A binder for this site on a WG repeat-containing protein from Ruminococcus faces a mixed chemical problem. Aromatic rings, which are best shielded from water, lie among acidic and basic side chains, which need either solvent or a polar partner, and the whole surface is spread over strands and loops.

Target sequence: MVKNIKLHKNALYINDELITFDFDIDTLIVMDDKIIVLLDIPYDSSELDNIYAVNLSGKIIWRIEKVAKKFPKLRHDPYAGISMLDDKLLARQFYGQRYLIDPATGKIIERYTVGRDW

Starting minibinder, 66 residues: SYKPTEEEKKEFLLDFLKYIFKRFYYLFKKLKDKEEKLKVIYNTLKKKGFTEEEIKFVIEEAKKRL

Structure prediction before any mutation:
């Protein structure tokens, strides 16, 4: 099962399927059955939660759990990066907030910080 | 408090540099001198309380991207 994946600005091509987003794509993580997509949104955007999962047919499977609803008392920013930590997705905000995400569901499993208290 | 690895610290610093480029997008379009952009980055990091070692790392990475 060969994945032909091409990225151009806000457009993601998967085996000739096309999906577009409202913002340019910052980072992709290609998994066996899906692609995790981090969108490049403004640093001061009122619309956060800029991570999606797309199946190999180009359909959105999930959007990351709404962080402000789950943690309403914390400052929240756009996600700045994504990577894999073992079998979980690590989602990183600009100021050091870290969220471990279940890649099957987009749900936040755990939160921690890298230690910049501002 | 959590004690980050050296790689996690670098990852954080690069995320913060990304924030700086986004925060100062229009200013950096107007500045014609790379050194002026680096001064903005330096001053932002210093104001936020980053150490000189952290600032040195971020400045070196910023030079590659400017």

All structures here are computed, and each change in binding is a model's assessment of the interface rather than a measurement.

In the starting design, helix 1 supplies most of the contacts. Its Phe12, Phe16 and Tyr19 gather around target Tyr95, with Tyr19 also reaching target Tyr43 and Phe94. Binder Glu11 pairs with target Arg92, and binder Asp15 with target Arg92 and Arg98, while binder Lys18 and Lys22 pair with target Asp26 and Asp40, respectively. The binder's N-terminal loop rests on target Tyr112 and Val114, and the loop between helices 2 and 3 meets target Arg116 and Trp118. Each candidate is made from, and compared with, the best design so far, called the incumbent.

For the F50D candidate, predicted binding to the target deteriorates sharply. Binder Phe50, in the loop after helix 2, lies against target Arg116 and Trp118. With aspartate there, the binder cannot be placed reliably. A carboxylate might seem a good partner for arginine, but it offers none of the ring's broad nonpolar surface, which may support both the interface and the binder's own loop. The starting design remains the incumbent.

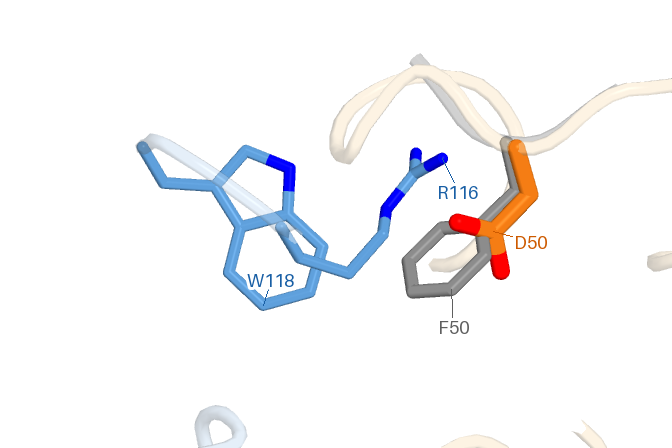
F50D laid onto the earlier design's pose, with the old side chain in gray, the new one in orange and target Arg116 and Trp118 in blue. Each close-up shows one of several predicted models, with close polar atoms joined by dashes; some don't hold up in repeat predictions, and the text doesn't count them.

P4L/D15E amounts to a large downgrade in predicted binding. In the incumbent, loop residue Pro4 touches target Val114, and Asp15 on helix 1 sits against target Ala80 while bridging Arg92 and Arg98. The candidate has no dependable docking geometry. Glutamate keeps the charge, but its extra methylene could misplace the carboxylate, and leucine could loosen the loop. The two effects cannot be separated, and neither substitution is kept.

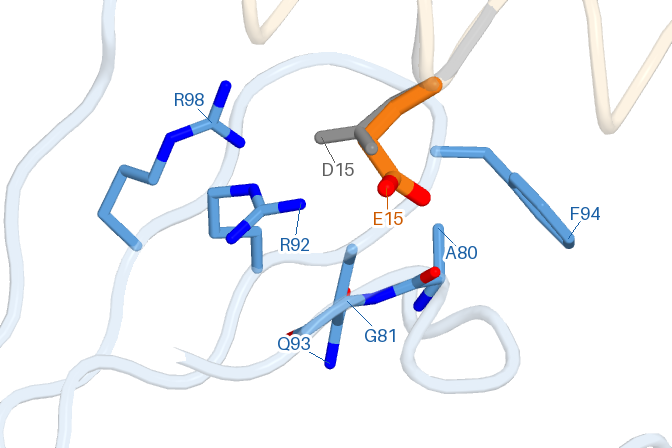
D15E laid onto the earlier design's pose, near target residues including Ala80, Arg92, Phe94 and Arg98.

K48E leaves the binder's modelled hold on the target tighter. Lys48, at the end of helix 2, only grazes target Tyr95, Arg116 and Trp118. Glu48 lies against Tyr95 and hydrogen-bonds to it, and also makes a backbone hydrogen bond to Arg116, although binder Tyr19 gives up its own hydrogen bond to Tyr95. A carboxylate is a good acceptor for a tyrosine hydroxyl, and removing a positive charge near an arginine may help as well. This candidate becomes the incumbent.

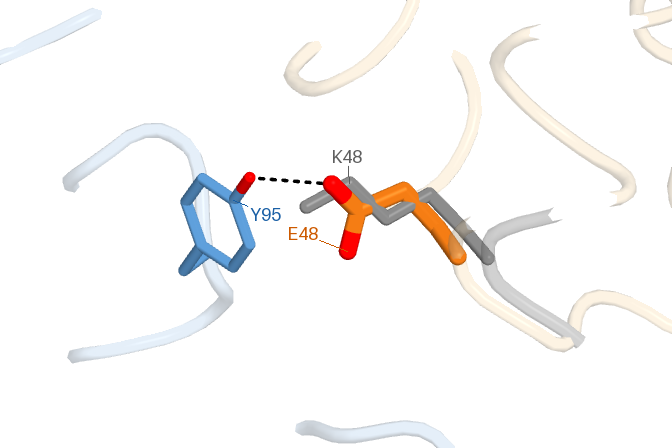
K48E beside target Tyr95.

The complex formed with the E8R/E54H binder is predicted to be looser than the incumbent's. Glu8 on helix 1 brushes target Tyr112 and Val114, whereas Arg8 finds no lasting partner. On helix 3, His54 settles against target Trp118, which Glu54 hardly reaches. The binder shifts, gaining contact between its Leu13 and Trp118 and a main-chain hydrogen bond between its Lys22 and target Tyr43. However, binder Tyr2, Pro4 and Glu11 lose their packing, and binder Arg23 approaches the like charge of target Arg75. These costs appear to outweigh the gains, and the pair is dropped.

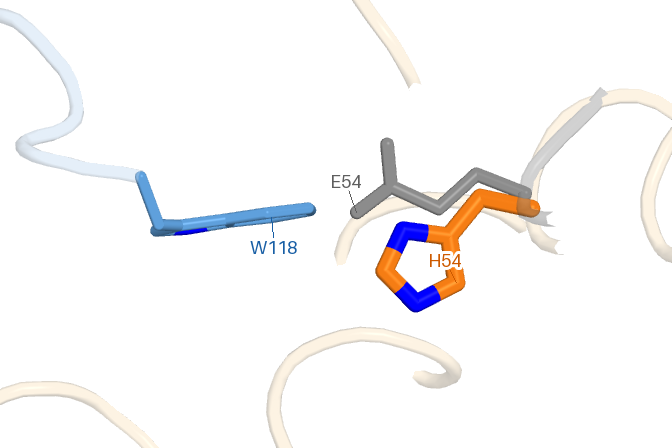
E54H beside target Trp118, with the old binder laid onto the new pose.

The G49K candidate is computed to bind about as strongly as the incumbent. Gly49, in the loop after helix 2, has only marginal contact with target Arg116 in this design, and Lys49 makes no persistent contact. The position seems able to accommodate a long side chain without profiting from it. Gly49 is retained.

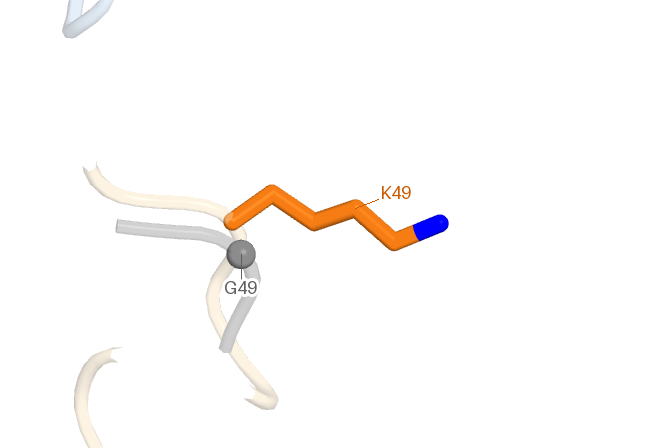
G49K, with no target residue close enough to be drawn.

With P4F/K22V, predicted binding weakens greatly. Binder Pro4 rests on target Val114 and Trp118. Lys22 on helix 1 forms a salt bridge with target Asp40, hydrogen-bonds to the backbone of target Ile41, and lies along target Pro42, Tyr43 and Phe94. The candidate yields no trustworthy complex. Valine has neither the reach nor the charged tip for lysine's roles, which is a plausible cause, although the bulky Phe4 may contribute. Both substitutions are discarded.

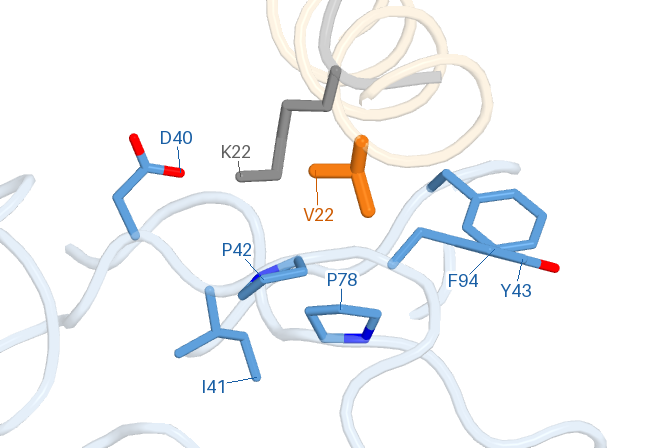
K22V among target Asp40, Ile41, Pro42, Tyr43, Pro78 and Phe94.

For the R23P candidate, binding is expected to deteriorate severely. Binder Arg23 leans on target Tyr43, and with proline in its place the binding mode becomes uncertain. Proline lacks the amide hydrogen needed within a helix, so the damage probably extends beyond one contact to a distortion of helix 1 next to Lys22. The incumbent stands.

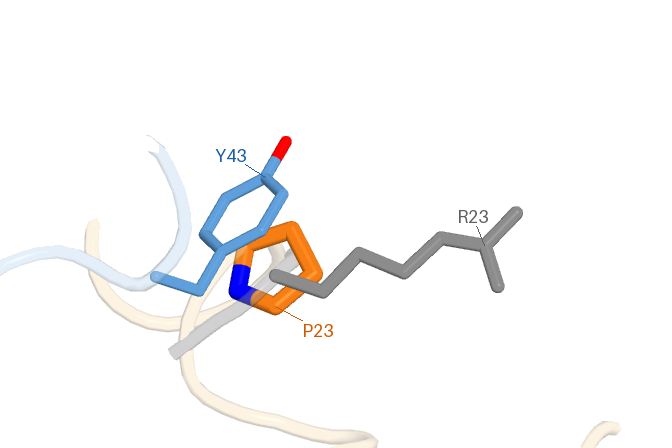
R23P beside target Tyr43.

P4I/Y19V registers as a major downgrade to modelled binding. In the incumbent, Pro4 contacts target Val114 and Trp118, while Tyr19 on helix 1 nestles among target Tyr43, Phe94 and Tyr95. No reliable arrangement emerges for the candidate. A small, β-branched valine is unlikely to span those rings and is also less suited to a helix, but its effect cannot be disentangled from that of Ile4. Neither substitution goes forward.

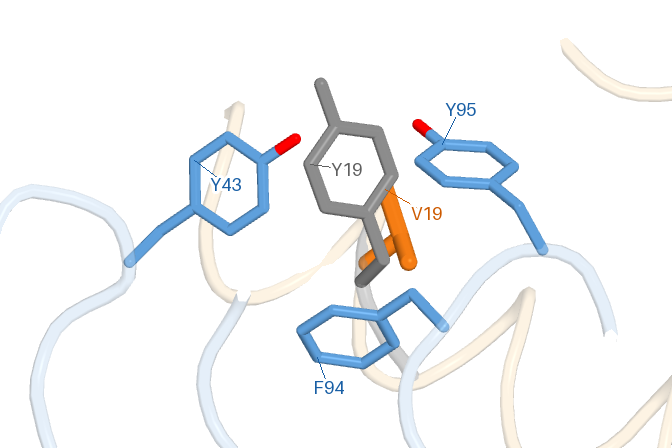
Y19V among target Tyr43, Phe94 and Tyr95.

E48V leaves the predicted hold on the target much looser. Binder Val48 touches target Arg116, but it lacks the glutamate's packing and hydrogen bond with target Tyr95 and the backbone hydrogen bond to Arg116. Binder Lys18 also loses its packing against target Ala80. The result suggests that a small nonpolar contact at the end of helix 2 is a poor exchange for glutamate's reach and polarity. Glu48 stays.

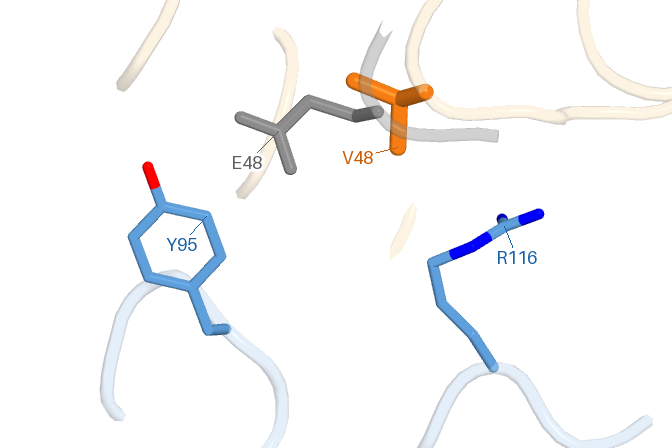
E48V with target Tyr95 and Arg116.

The complex bearing F16M is predicted to be tighter than that of the incumbent. On helix 1, Met16 lies against target Tyr95 just as Phe16 does, and the only change elsewhere is that binder Lys18 no longer packs against target Ala80. A flexible thioether may adapt well to the ring, but the contacts do not explain the gain. The new incumbent carries F16M/K48E.

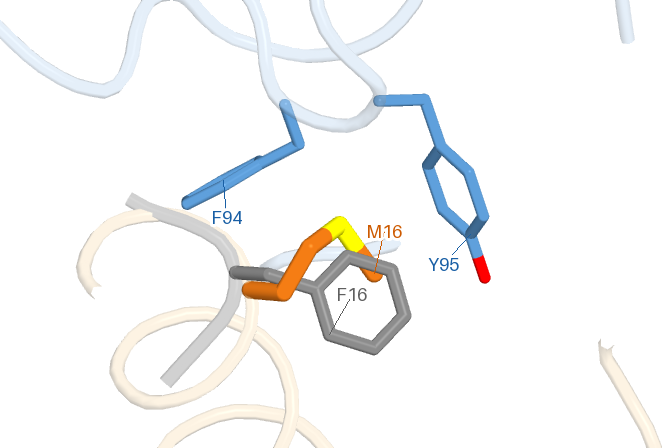
F16M with target Phe94 and Tyr95.

The D15S/R23Y candidate is computed to bind far less strongly than the incumbent. Both positions are on helix 1, where Asp15 contacts target Ala80 and pairs with target Arg92 and Arg98, and Arg23 rests on target Tyr43. The new side chains cannot be located with confidence. Neutral serine cannot form those salt bridges, which is a likely liability, though Tyr23 is not tested alone. The pair is set aside.

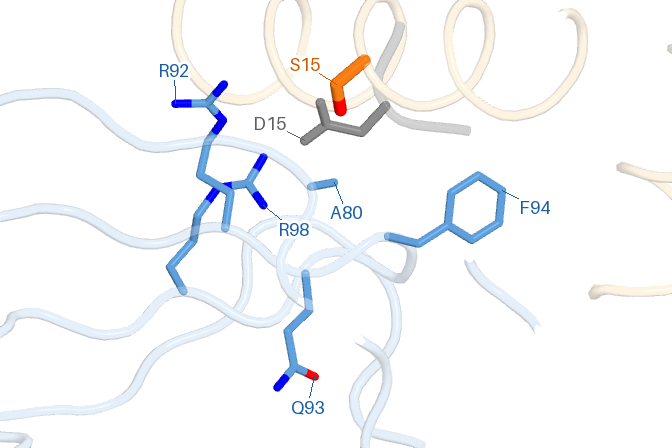
D15S near target Ala80, Arg92, Gln93, Phe94 and Arg98.

With E8R/F50M, modelled binding weakens markedly. Binder Glu8 here packs against target Val114, whereas Arg8 forms a salt bridge with target Asp117. In the binder's loop, Met50 fails to keep the contact that Phe50 makes with target Arg116. The binder moves, so that its Met16 reaches target Phe94 and its Lys22 makes a main-chain hydrogen bond with target Tyr43. Meanwhile binder Glu11 parts from target Arg92, binder Phe12 leaves target Tyr95, and binder Arg23 nears target Arg75. The new salt bridge apparently cannot pay for this displacement. Both candidates containing Arg8 shift, but each has a second substitution, so the cause is unresolved. The incumbent is unchanged.

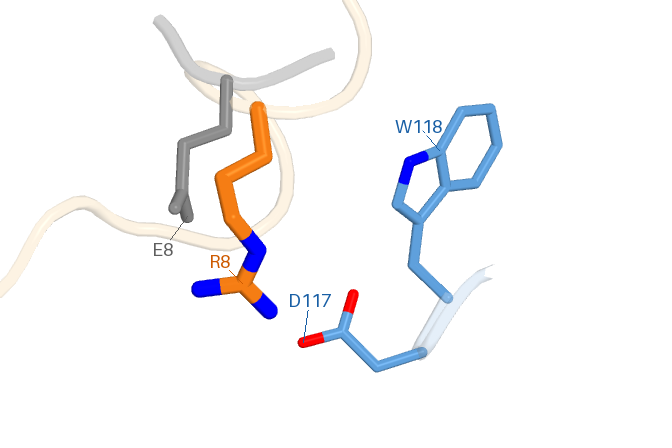
E8R with target Asp117 and Trp118, the old binder laid onto the new pose.

For the Y26N candidate, predicted binding persists essentially unchanged. Neither tyrosine nor asparagine at this helix 1 position engages the target consistently, which fits the neutral result. Binder Phe50 loses its packing against target Arg116 at no evident cost, a sign that this contact alone may not account for the value of the ring. Tyr26 is retained.

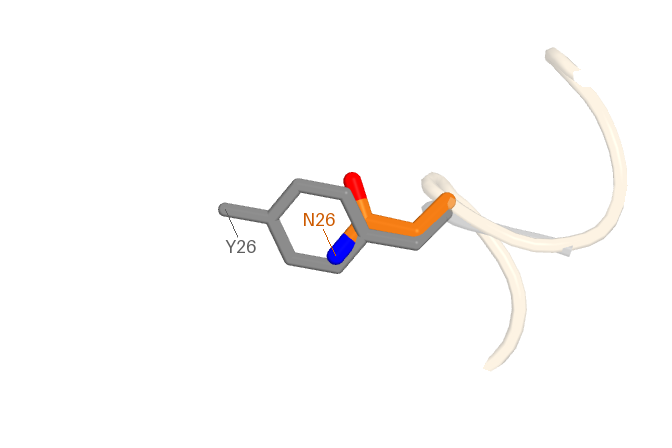
Y26N, with no target residue near enough to be shown.

E48F/F50L is a steep downgrade to expected binding. Binder Phe48 lies against target Tyr95, as Glu48 does in the incumbent, while binder Leu50 only skims target Arg116, on which Phe50 rests. Binder Lys22 gains contact with target Pro42. Removing the carboxylate at position 48, the ring at position 50, or both could be responsible, and neither substitution is adopted.

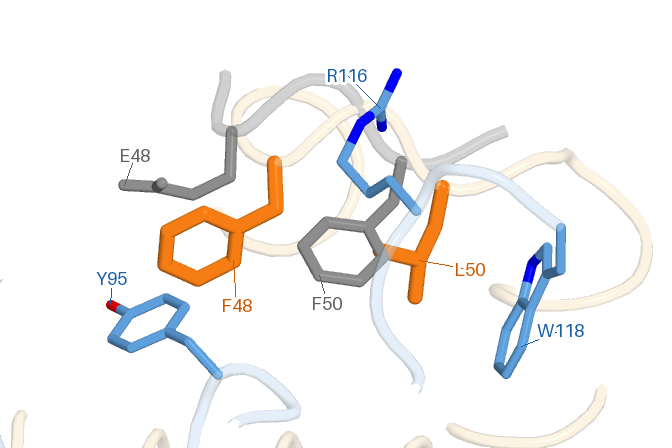
E48F/F50L with target Tyr95, Arg116 and Trp118.

F50Q leaves the binder's computed grip far looser than the incumbent's. Gln50 has no stable contact with the target, so the packing of Phe50 against target Arg116 is lost. Because glutamine is neutral, the earlier result with aspartate is unlikely to be a matter of charge alone. And because Y26N loses the same contact harmlessly, the phenyl ring may also serve to shape the binder's loop, an inference that the interface contacts cannot confirm. Phe50 stays.

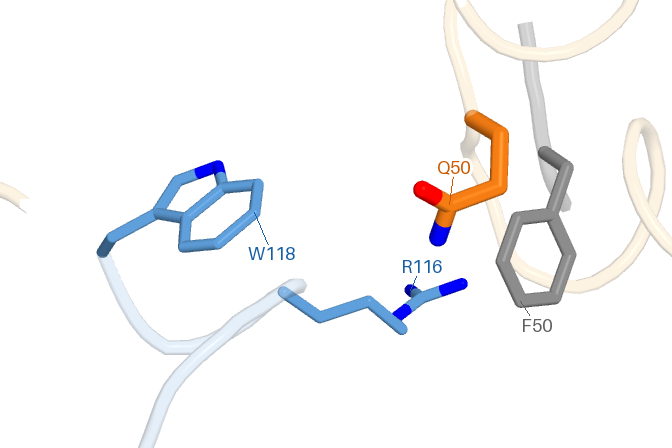
F50Q with target Arg116 and Trp118.

The complex formed with the K9Y/M16F binder is predicted to be tighter than the incumbent's. On helix 1, Lys9 has no regular partner, whereas Tyr9 lies against target Gly115, where the absence of a side chain can let a flat ring approach the backbone. Binder position 16 returns to phenylalanine and still contacts target Tyr95. This candidate differs from the earlier K48E incumbent only by K9Y and surpasses the design that displaced it, which points to a benefit from Tyr9. Whether Met16 would do better alongside Tyr9 is untested. Both substitutions are accepted.

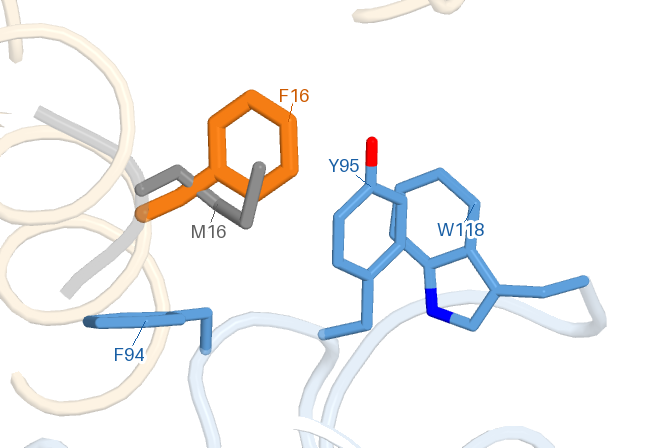
M16F with target Phe94, Tyr95 and Trp118.

The best design overall is therefore K9Y/K48E relative to the start. Its interface is modelled with confidence, and its predicted binding is far better than that of the starting design.

Final sequence: SYKPTEEEYKEFLLDFLKYIFKRFYYLFKKLKDKEEKLKVIYNTLKKEGFTEEEIKFVIEEAKKRL

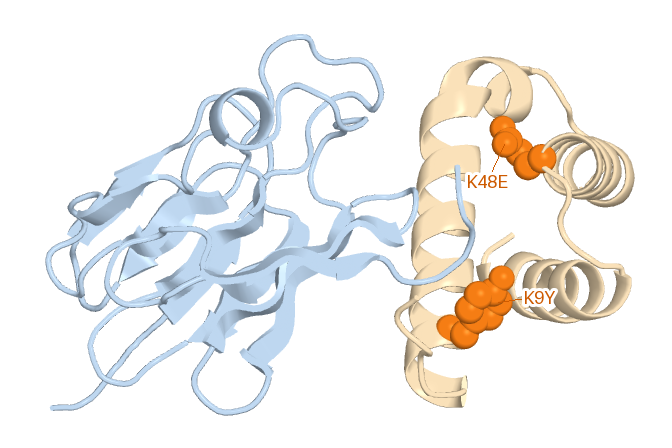
The whole final complex, with the target in pale blue, the binder in pale orange and the side chains introduced by K9Y/K48E as orange spheres.

The predictions favor a binder whose first helix matches both the rings and the charges of this site. Large hydrophobic or aromatic side chains at binder positions 12, 16 and 19 cover the target surface formed by Tyr43, Phe94, Tyr95 and Trp118, with either phenylalanine or methionine serving at 16. Acidic residues at binder positions 11 and 15 meet the target's Arg92 and Arg98 patch, and lysines at 18 and 22 meet target Asp26 and Asp40. Support for several of these rests on modelled contacts or paired substitutions, as does the case for keeping binder Pro4. Around this core, the predictions favor a tyrosine at position 9 against target Gly115, a glutamate at 48 toward target Tyr95, and a phenylalanine at 50 beside target Arg116 and Trp118. Binder positions 26 and 49 each tolerate the one substitution tried. The predictions disfavor proline at position 23, valine at 48, loss of the ring at 50, combinations that shorten the side chain at 15, 19 or 22, and new peripheral contacts that come at the price of displacing helix 1.